# Reading the interface between a minibinder and a proteasome subunit

The starting design is a 63-residue minibinder that lays two helices against the alpha subunit of a bacterial proteasome.

Target sequence: MTFPGYVPPSEWKADRSKFVSDSIRDGDDAVVVARCAEGIALVARQHGADLPKGMRSVAEIHDRLAFAAVGPFHEAEGLRVAGIRYADLHAYAYDRLDVTGRSLASMYSQIIGKVFSRPDIKPYEVQVAVAELGLVPSEDRLYTIDFDGSVCAGTGPVLLGATNERSLELPNDATISGVVRAAGPVLDAELTDLEVGLLDRHASTRRHFRRLDATTIVEADRDES

Starting design: PSPEQAAKDAALEGKTLLQIGIMMEKLEIAPKTEEDKKQYAENFETFHRLLFTFVPLIKRAEQ

Folding the sequences together gives this model.
Amino acid sequence: MTFPGYVPPSEWKADRSKFVSDSIRDGDDAVVVARCAEGIALVARQHGADLPKGMRSVAEIHDRLAFAAVGPFHEAEGLRVAGIRYADLHAYAYDRLDVTGRSLASMYSQIIGKVFSRPDIKPYEVQVAVAELGLVPSEDRLYTIDFDGSVCAGTGPVLLGATNERSLELPNDATISGVVRAAGPVLDAELTDLEVGLLDRHASTRRHFRRLDATTIVEADRDES
Amino acid sequence: PSPEQAAKDAALEGKTLLQIGIMMEKLEIAPKTEEDKKQYAENFETFHRLLFTFVPLIKRAEQ
Repeated sequence: MTFPGYVPPSEWKADRSKFVSDSIRDGDDAVVVARCAEGIALVARQHGADLPKGMRSVAEIHDRLAFAAVGPFHEAEGLRVAGIRYADLHAYAYDRLDVTGRSLASMYSQIIGKVFSRPDIKPYEVQVAVAELGLVPSEDRLYTIDFDGSVCAGTGPVLLGATNERSLELPNDATISGVVRAAGPVLDAELTDLEVGLLDRHASTRRHFRRLDATTIVEADRDES
Repeated sequence: PSPEQAAKDAALEGKTLLQIGIMMEKLEIAPKTEEDKKQYAENFETFHRLLFTFVPLIKRAEQ
């Protein structure tokens, strides 16, 4: 049984959510998104050997917004591009509209949710996270969008996909090194297999997102802690 | 919006969602030949255009 979403709703409608949930787990991708002293860290493990080269689970969307996803490459990549284009459209008219994490999450919720609600359409088999770096730390927000379009918002660590744990405990003052160290076991991944992004609170430019090397971060902090 | 415009928007939304689903199915098949890779890239671009078409419809309906 590879894709129950193509079966007429009258034959499997009650189990649609279970099949999609199992598909995400079986895909074996995982992501942790967590606040840290330096900003917001997004840490991913990609497990798919069949994925195109250069595929990324973590991406910049806008000045203070980042995206992470688990699921089939084409679905996640399509949503990433849609998010960038959504943000670009709103940035073009920004003197009347703000580009926010809430509006981006709402857009993802509607796309994913409307597809999920159509019994004649293959549902998105993804989970999405949106990270929003506040102007001050108390305004940081993390959003998740599940495969049925439901949204959760908060400030605690977010886990997507096939993680070893259901939650991650971090001190409020954790550094990015601390987040990466804690994420490895939860993601069941070696440092060399981790993709790390940071919405950097202290960026010198408007674009806060930058990519980091997990091994370098952890090894540098070992000498100083 | 007028009743006529709302009906047109709803029809386009439904058509766009069906086309998104079709592209998602096509894109699940990994390309193996150079000809298949070209077709996959074209389908991927179509998929992206469909998502971008859909976004303004959501925003308009919410107003």

The binder's second helix follows a helical stretch of the target from Phe73 to His90, and also reaches target Met107, Gln110 and Ile111. Its first helix lies along the target loop from Arg118 to Glu125. Binder Glu13 and Glu28 form salt bridges with target Lys114 and Lys122, respectively.

Every structure and outcome here is a prediction model's judgment, with no laboratory measurement behind it. Each round makes one edit to the binder and is compared with the working design, the best so far.

## Round 1: M24F

Binder Met24 lies against target Glu75, Lys122 and Tyr124, with a backbone hydrogen bond to His74. Can an aromatic ring take its place?

Prediction: M24F scores far below the working design, and the model cannot place it reliably. A rigid ring may not fit where methionine can bend.

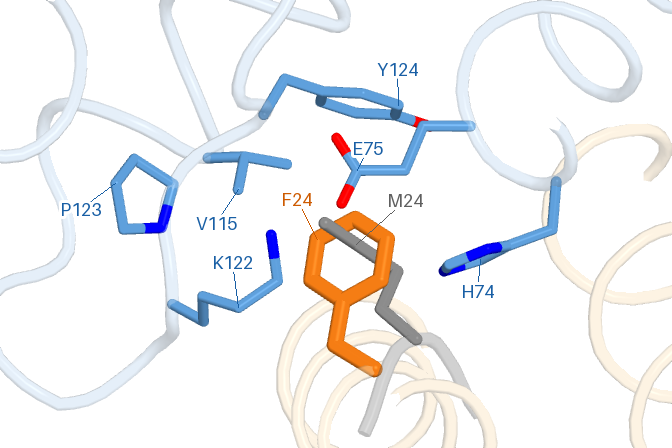
M24F, with the old side chain gray, the new one orange, and target residues including His74, Lys122 and Tyr124 blue. Here and below, any dashes link polar atoms that lie close in one sampled model; the text goes by what most predictions agree on, which may be fewer bonds.

## Round 2: G14Y

Binder Gly14 only grazes target Arg118. What happens when tyrosine puts a large side chain here?

Prediction: G14Y is far less likely to bind, by the model, and has no dependable pose. The ring may crowd the target loop.

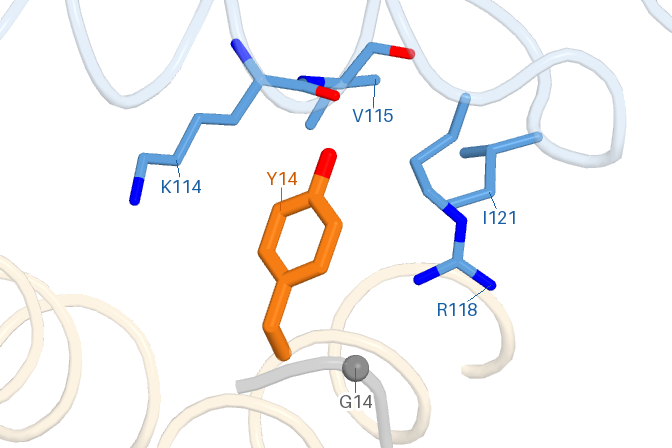
G14Y laid onto the earlier pose, near target Lys114, Arg118 and Ile121.

## Round 3: I58E

Binder Ile58 rests on target Gln110. How does glutamate fare beside this polar neighbor?

Prediction: With I58E, predicted affinity decreases sharply and the binder's placement becomes uncertain. Target Met107 and Ile111 are also close, so the site may be too hydrophobic for a charge.

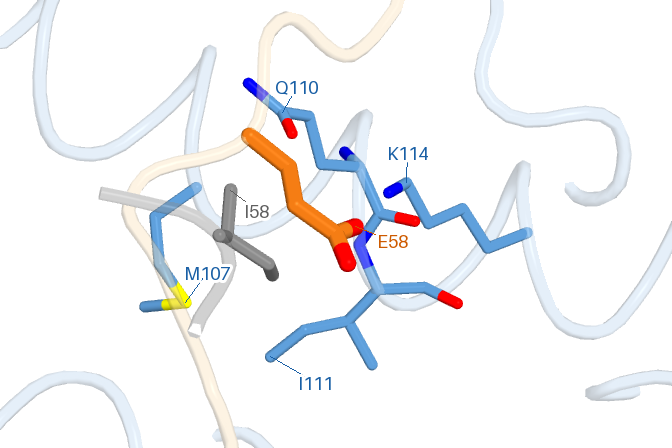
I58E overlaid on the earlier pose, with target Met107, Gln110 and Ile111.

## Round 4: H48Y

Binder His48 touches target Val81. Does it matter which aromatic ring sits here?

Prediction: H48Y ranks far lower, and no trustworthy complex emerges. Tyrosine may be too long, though there are no new contacts to confirm it.

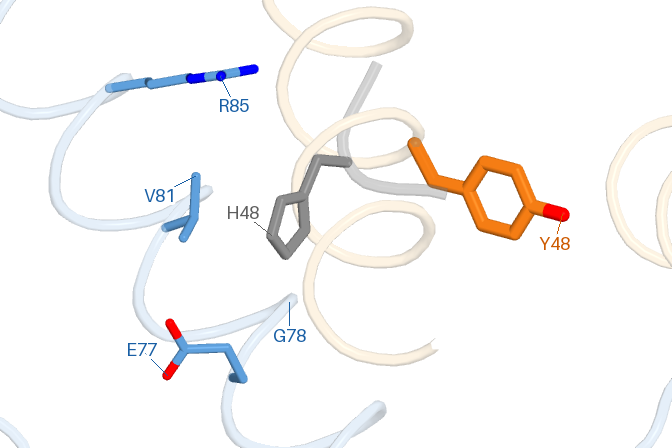
H48Y on the earlier pose, beside target Glu77, Val81 and Arg85.

## Round 5: G14I

Binder Gly14 still sits at the edge of target Arg118. What about isoleucine, smaller than tyrosine but branched?

Prediction: G14I scores far below the working design, with no clear binding position. Bulk close to the backbone may hold the helix off the target.

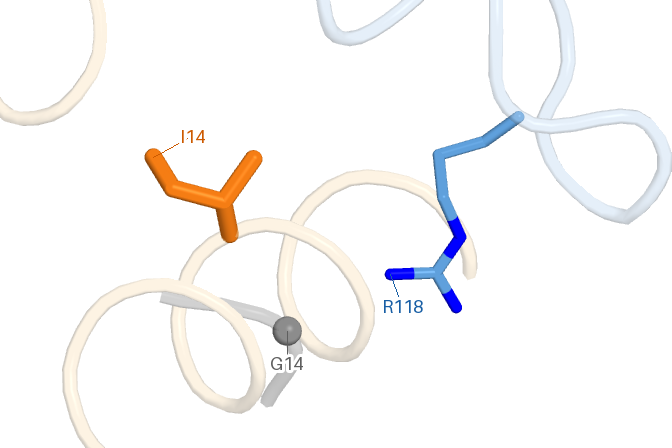
G14I superimposed on the earlier pose, near target Arg118.

## Round 6: E13M

Binder Glu13 both leans on target Lys114 and pairs with its charge. How does a long, neutral methionine compare?

Prediction: E13M is predicted to destabilize the complex greatly, leaving its geometry unresolved. Loss of the salt bridge is the likely cause.

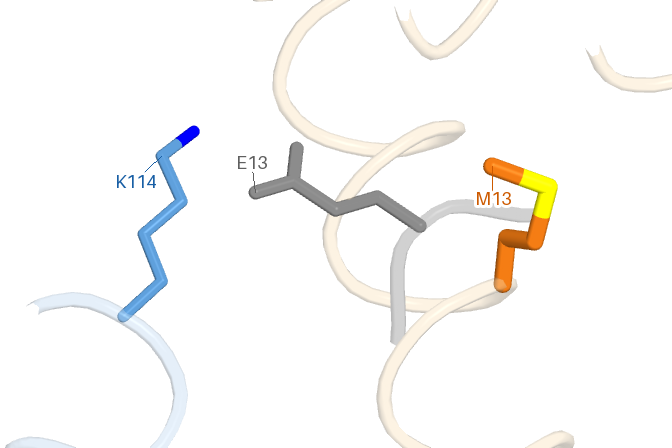
E13M laid onto the earlier pose, beside target Lys114.

## Round 7: E13V

Suppose binder Glu13, the salt-bridge partner of target Lys114, becomes a compact valine. What follows?

Prediction: E13V ranks far lower and cannot be placed with confidence. Like methionine, valine offers lysine no opposite charge, which probably explains both results.

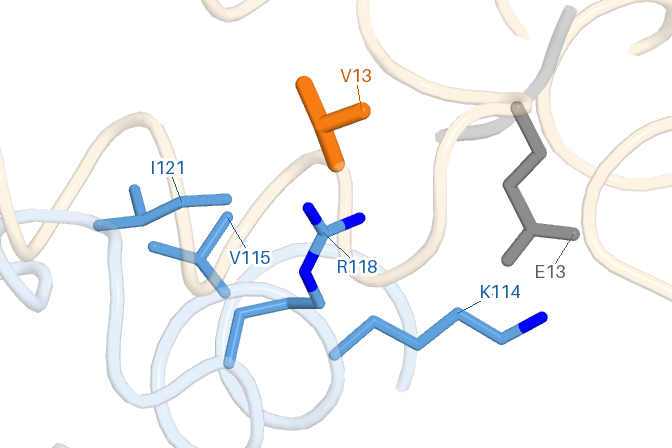
E13V on the earlier pose, with target Lys114, Val115 and Arg118.

## Round 8: I58T

Threonine shares the branching of binder Ile58 but is smaller and carries a hydroxyl. Does it suit the contact with target Gln110?

Prediction: Predicted affinity decreases steeply for I58T, and no reliable pose remains. Together with glutamate, this suggests that the position needs nonpolar bulk.

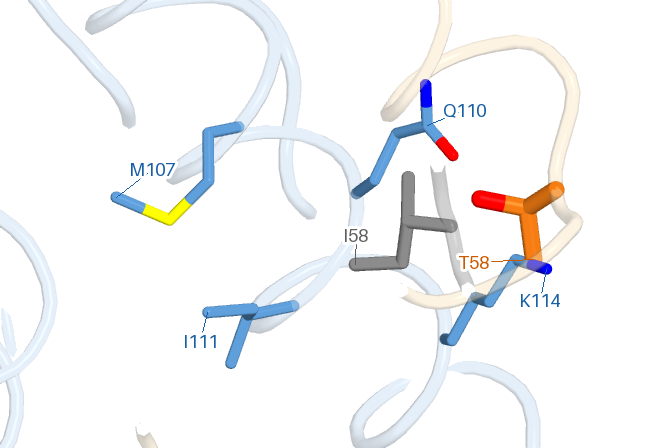
I58T overlaid on the earlier pose, near target Met107, Gln110 and Ile111.

## Round 9: M24N

Binder Met24 meets target His74, Glu75, Lys122 and Tyr124, all bearing polar groups. How does asparagine do among them?

Prediction: By the model, M24N is much less likely to bind, and its position is uncertain. Since phenylalanine also fares poorly, the site probably favors methionine's combination of reach, flexibility and nonpolar surface.

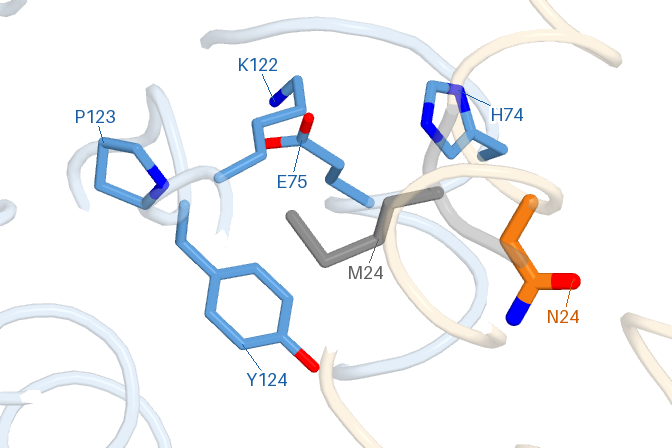
M24N among target His74, Glu75, Lys122 and Tyr124.

## Round 10: K59I

Binder Lys59, late in the second helix, contacts target His90. What comes of exchanging its charge for a branched hydrocarbon?

Prediction: K59I scores far above the start and becomes the working design. Ile59 settles against target Tyr86 and Leu89, a hydrophobic patch that plausibly suits it better than lysine. Binder Val55 gains contacts with target Ala82 and Arg85, and binder Pro56 with target Leu89. Meanwhile, binder Phe47, His48 and Leu51 lose their contacts with target Gly78, Val81 and Ala82, respectively.

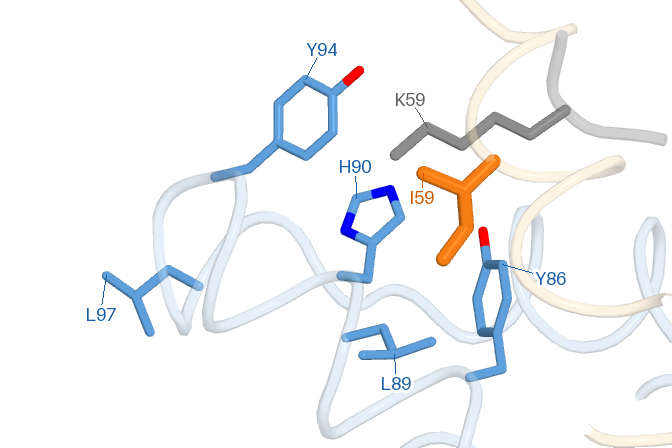
K59I with target Tyr86, Leu89 and His90.

## Round 11: F44M

Binder Phe44 sits against target Phe73, His74 and Glu77. What does a flexible methionine do in place of the ring?

Prediction: F44M ranks higher and is carried forward with K59I. Met44 keeps target His74 and Glu77 but gives up Phe73, while binder His48 regains target Val81. The slimmer side chain may let the helix seat more comfortably.

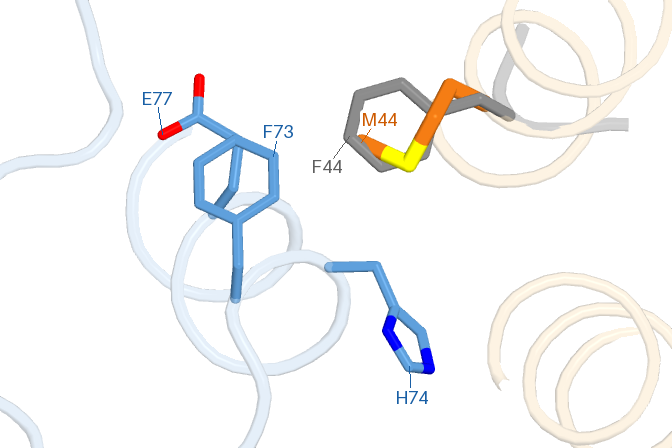
F44M beside target Phe73, His74 and Glu77.

## Round 12: E13W

Binder Glu13 still pairs with target Lys114. Can tryptophan, whose ring can attract a positive charge, serve instead?

Prediction: E13W scores far below the working design and yields no dependable arrangement. Three different neutral replacements now point to the negative charge as the likely requirement.

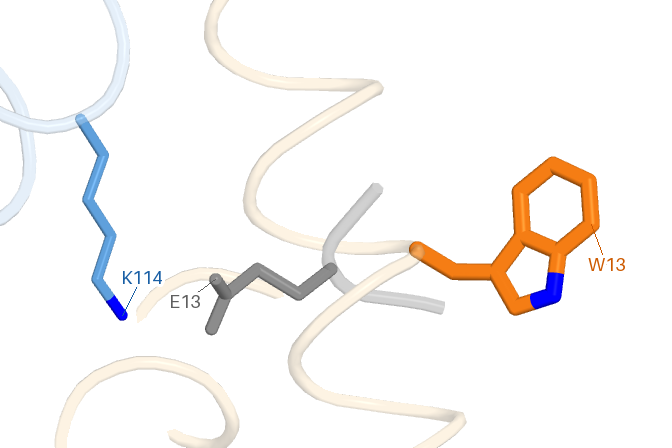
E13W superimposed on the earlier pose, beside target Lys114.

## Round 13: G14A

Alanine adds just a methyl group to binder Gly14, which brushes target Arg118, and it generally favors helices. How does so small an edit register?

Prediction: G14A is predicted to destabilize the complex severely, and the pose becomes unreliable. Glycine's faint contact does not explain this, but all three replacements fit a site with no room for a side chain.

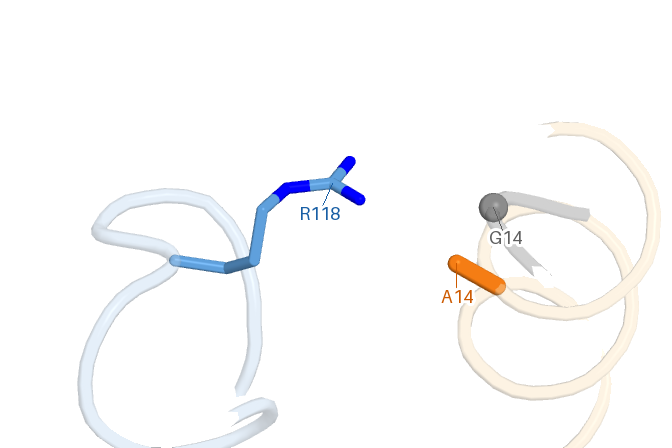
G14A on the earlier pose, near target Arg118.

## Round 14: I20F

Binder Ile20 only just reaches target Tyr124. What if phenylalanine presents a ring to that tyrosine?

Prediction: I20F ranks far lower, with no convincing placement. The contacts give no clear reason, though the ring might disturb the binder's own packing.

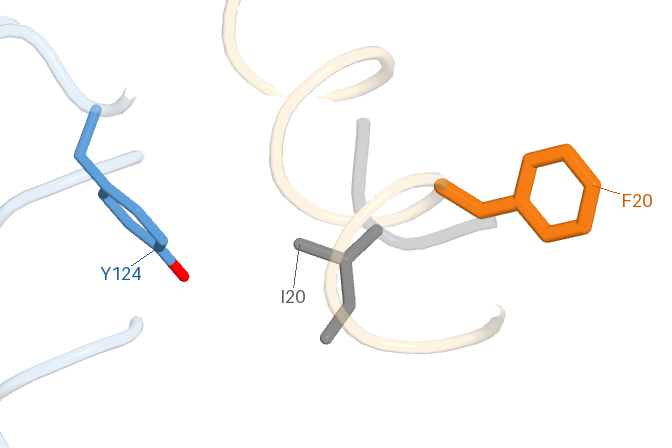
I20F laid onto the earlier pose, near target Tyr124.

## Round 15: P56K

Binder Pro56 lies within the second helix, against target Leu89. How does lysine compare?

Prediction: Predicted affinity increases, and P56K joins the working design. Lys56 only skims target Leu89, so the benefit may come from relieving proline's strain on the helix. Binder Phe47 regains target Gly78, and binder His48 adds a contact with target Glu77 and a backbone hydrogen bond to Arg85. Binder Phe52 and Ile58 lose touch with target Val81 and Ile111, respectively.

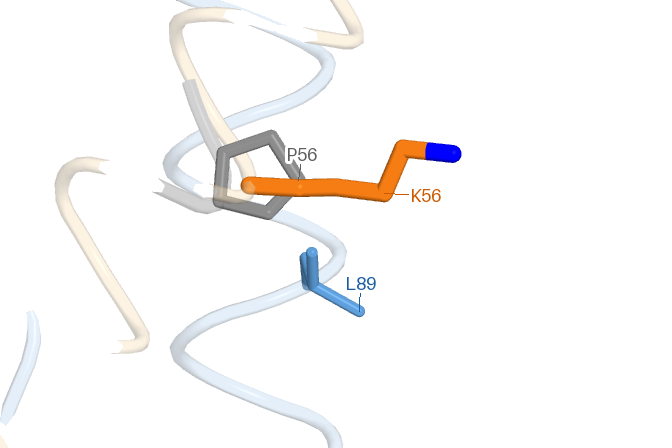
P56K beside target Leu89.

## Round 16: L18P

Binder Leu18, in the first helix, now makes only light contact with target Asp120 and Ile121. What does proline do here?

Prediction: The model finds L18P far less likely to bind and cannot settle on a pose. Proline lacks the backbone hydrogen a helix needs, so it probably distorts this one.

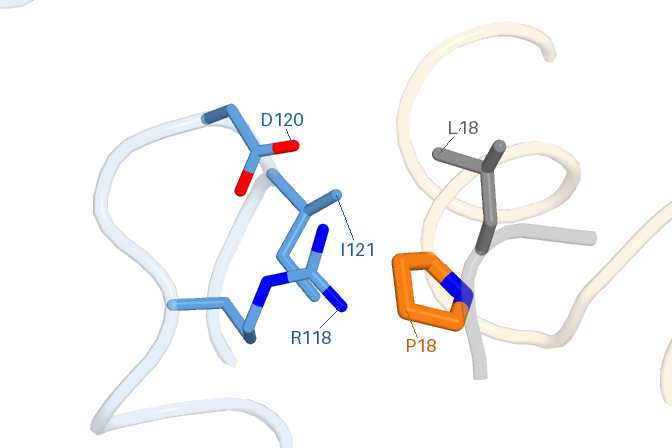
L18P near target Arg118, Asp120 and Ile121.

## What this target wants from a binder

The best design overall carries K59I, F44M and P56K, and ranks far higher than the start, with a confidently predicted interface.

Final design: PSPEQAAKDAALEGKTLLQIGIMMEKLEIAPKTEEDKKQYAENMETFHRLLFTFVKLIIRAEQ

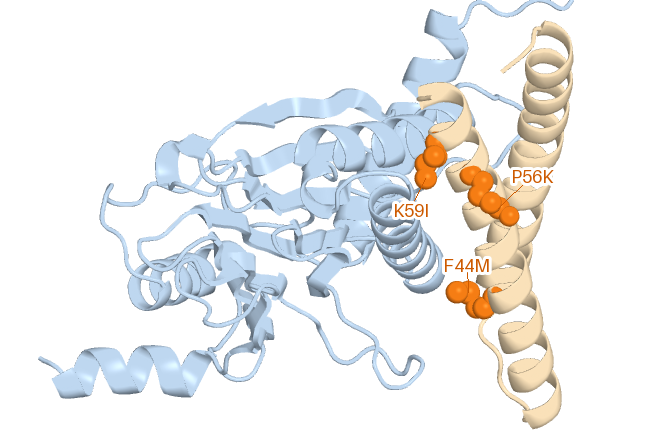
The final complex, with the target pale blue, the binder pale orange and the side chains changed by F44M, P56K and K59I as orange spheres.

On the binder's first helix, the predictions favor a negative charge at position 13 facing target Lys114, glycine at 14, isoleucine over phenylalanine at 20, and a flexible methionine at 24 against target Glu75, Lys122 and Tyr124.

On the second helix, they favor a largely hydrophobic face: binder Met44 against target His74 and Glu77, Ile58 against target Met107 and Gln110, and especially Ile59 against target Tyr86 and Leu89. Histidine is preferred to tyrosine at 48. Binder Phe47, Leu51, Phe52, Phe54 and Val55 complete this face, though no round tests them.

The predictions disfavor neutral residues at binder position 13, added bulk at 14, a ring or short amide at 24, polar side chains at 58, and proline at the helical positions 18 and 56. Even a residue that hardly meets the target can matter greatly to predicted affinity.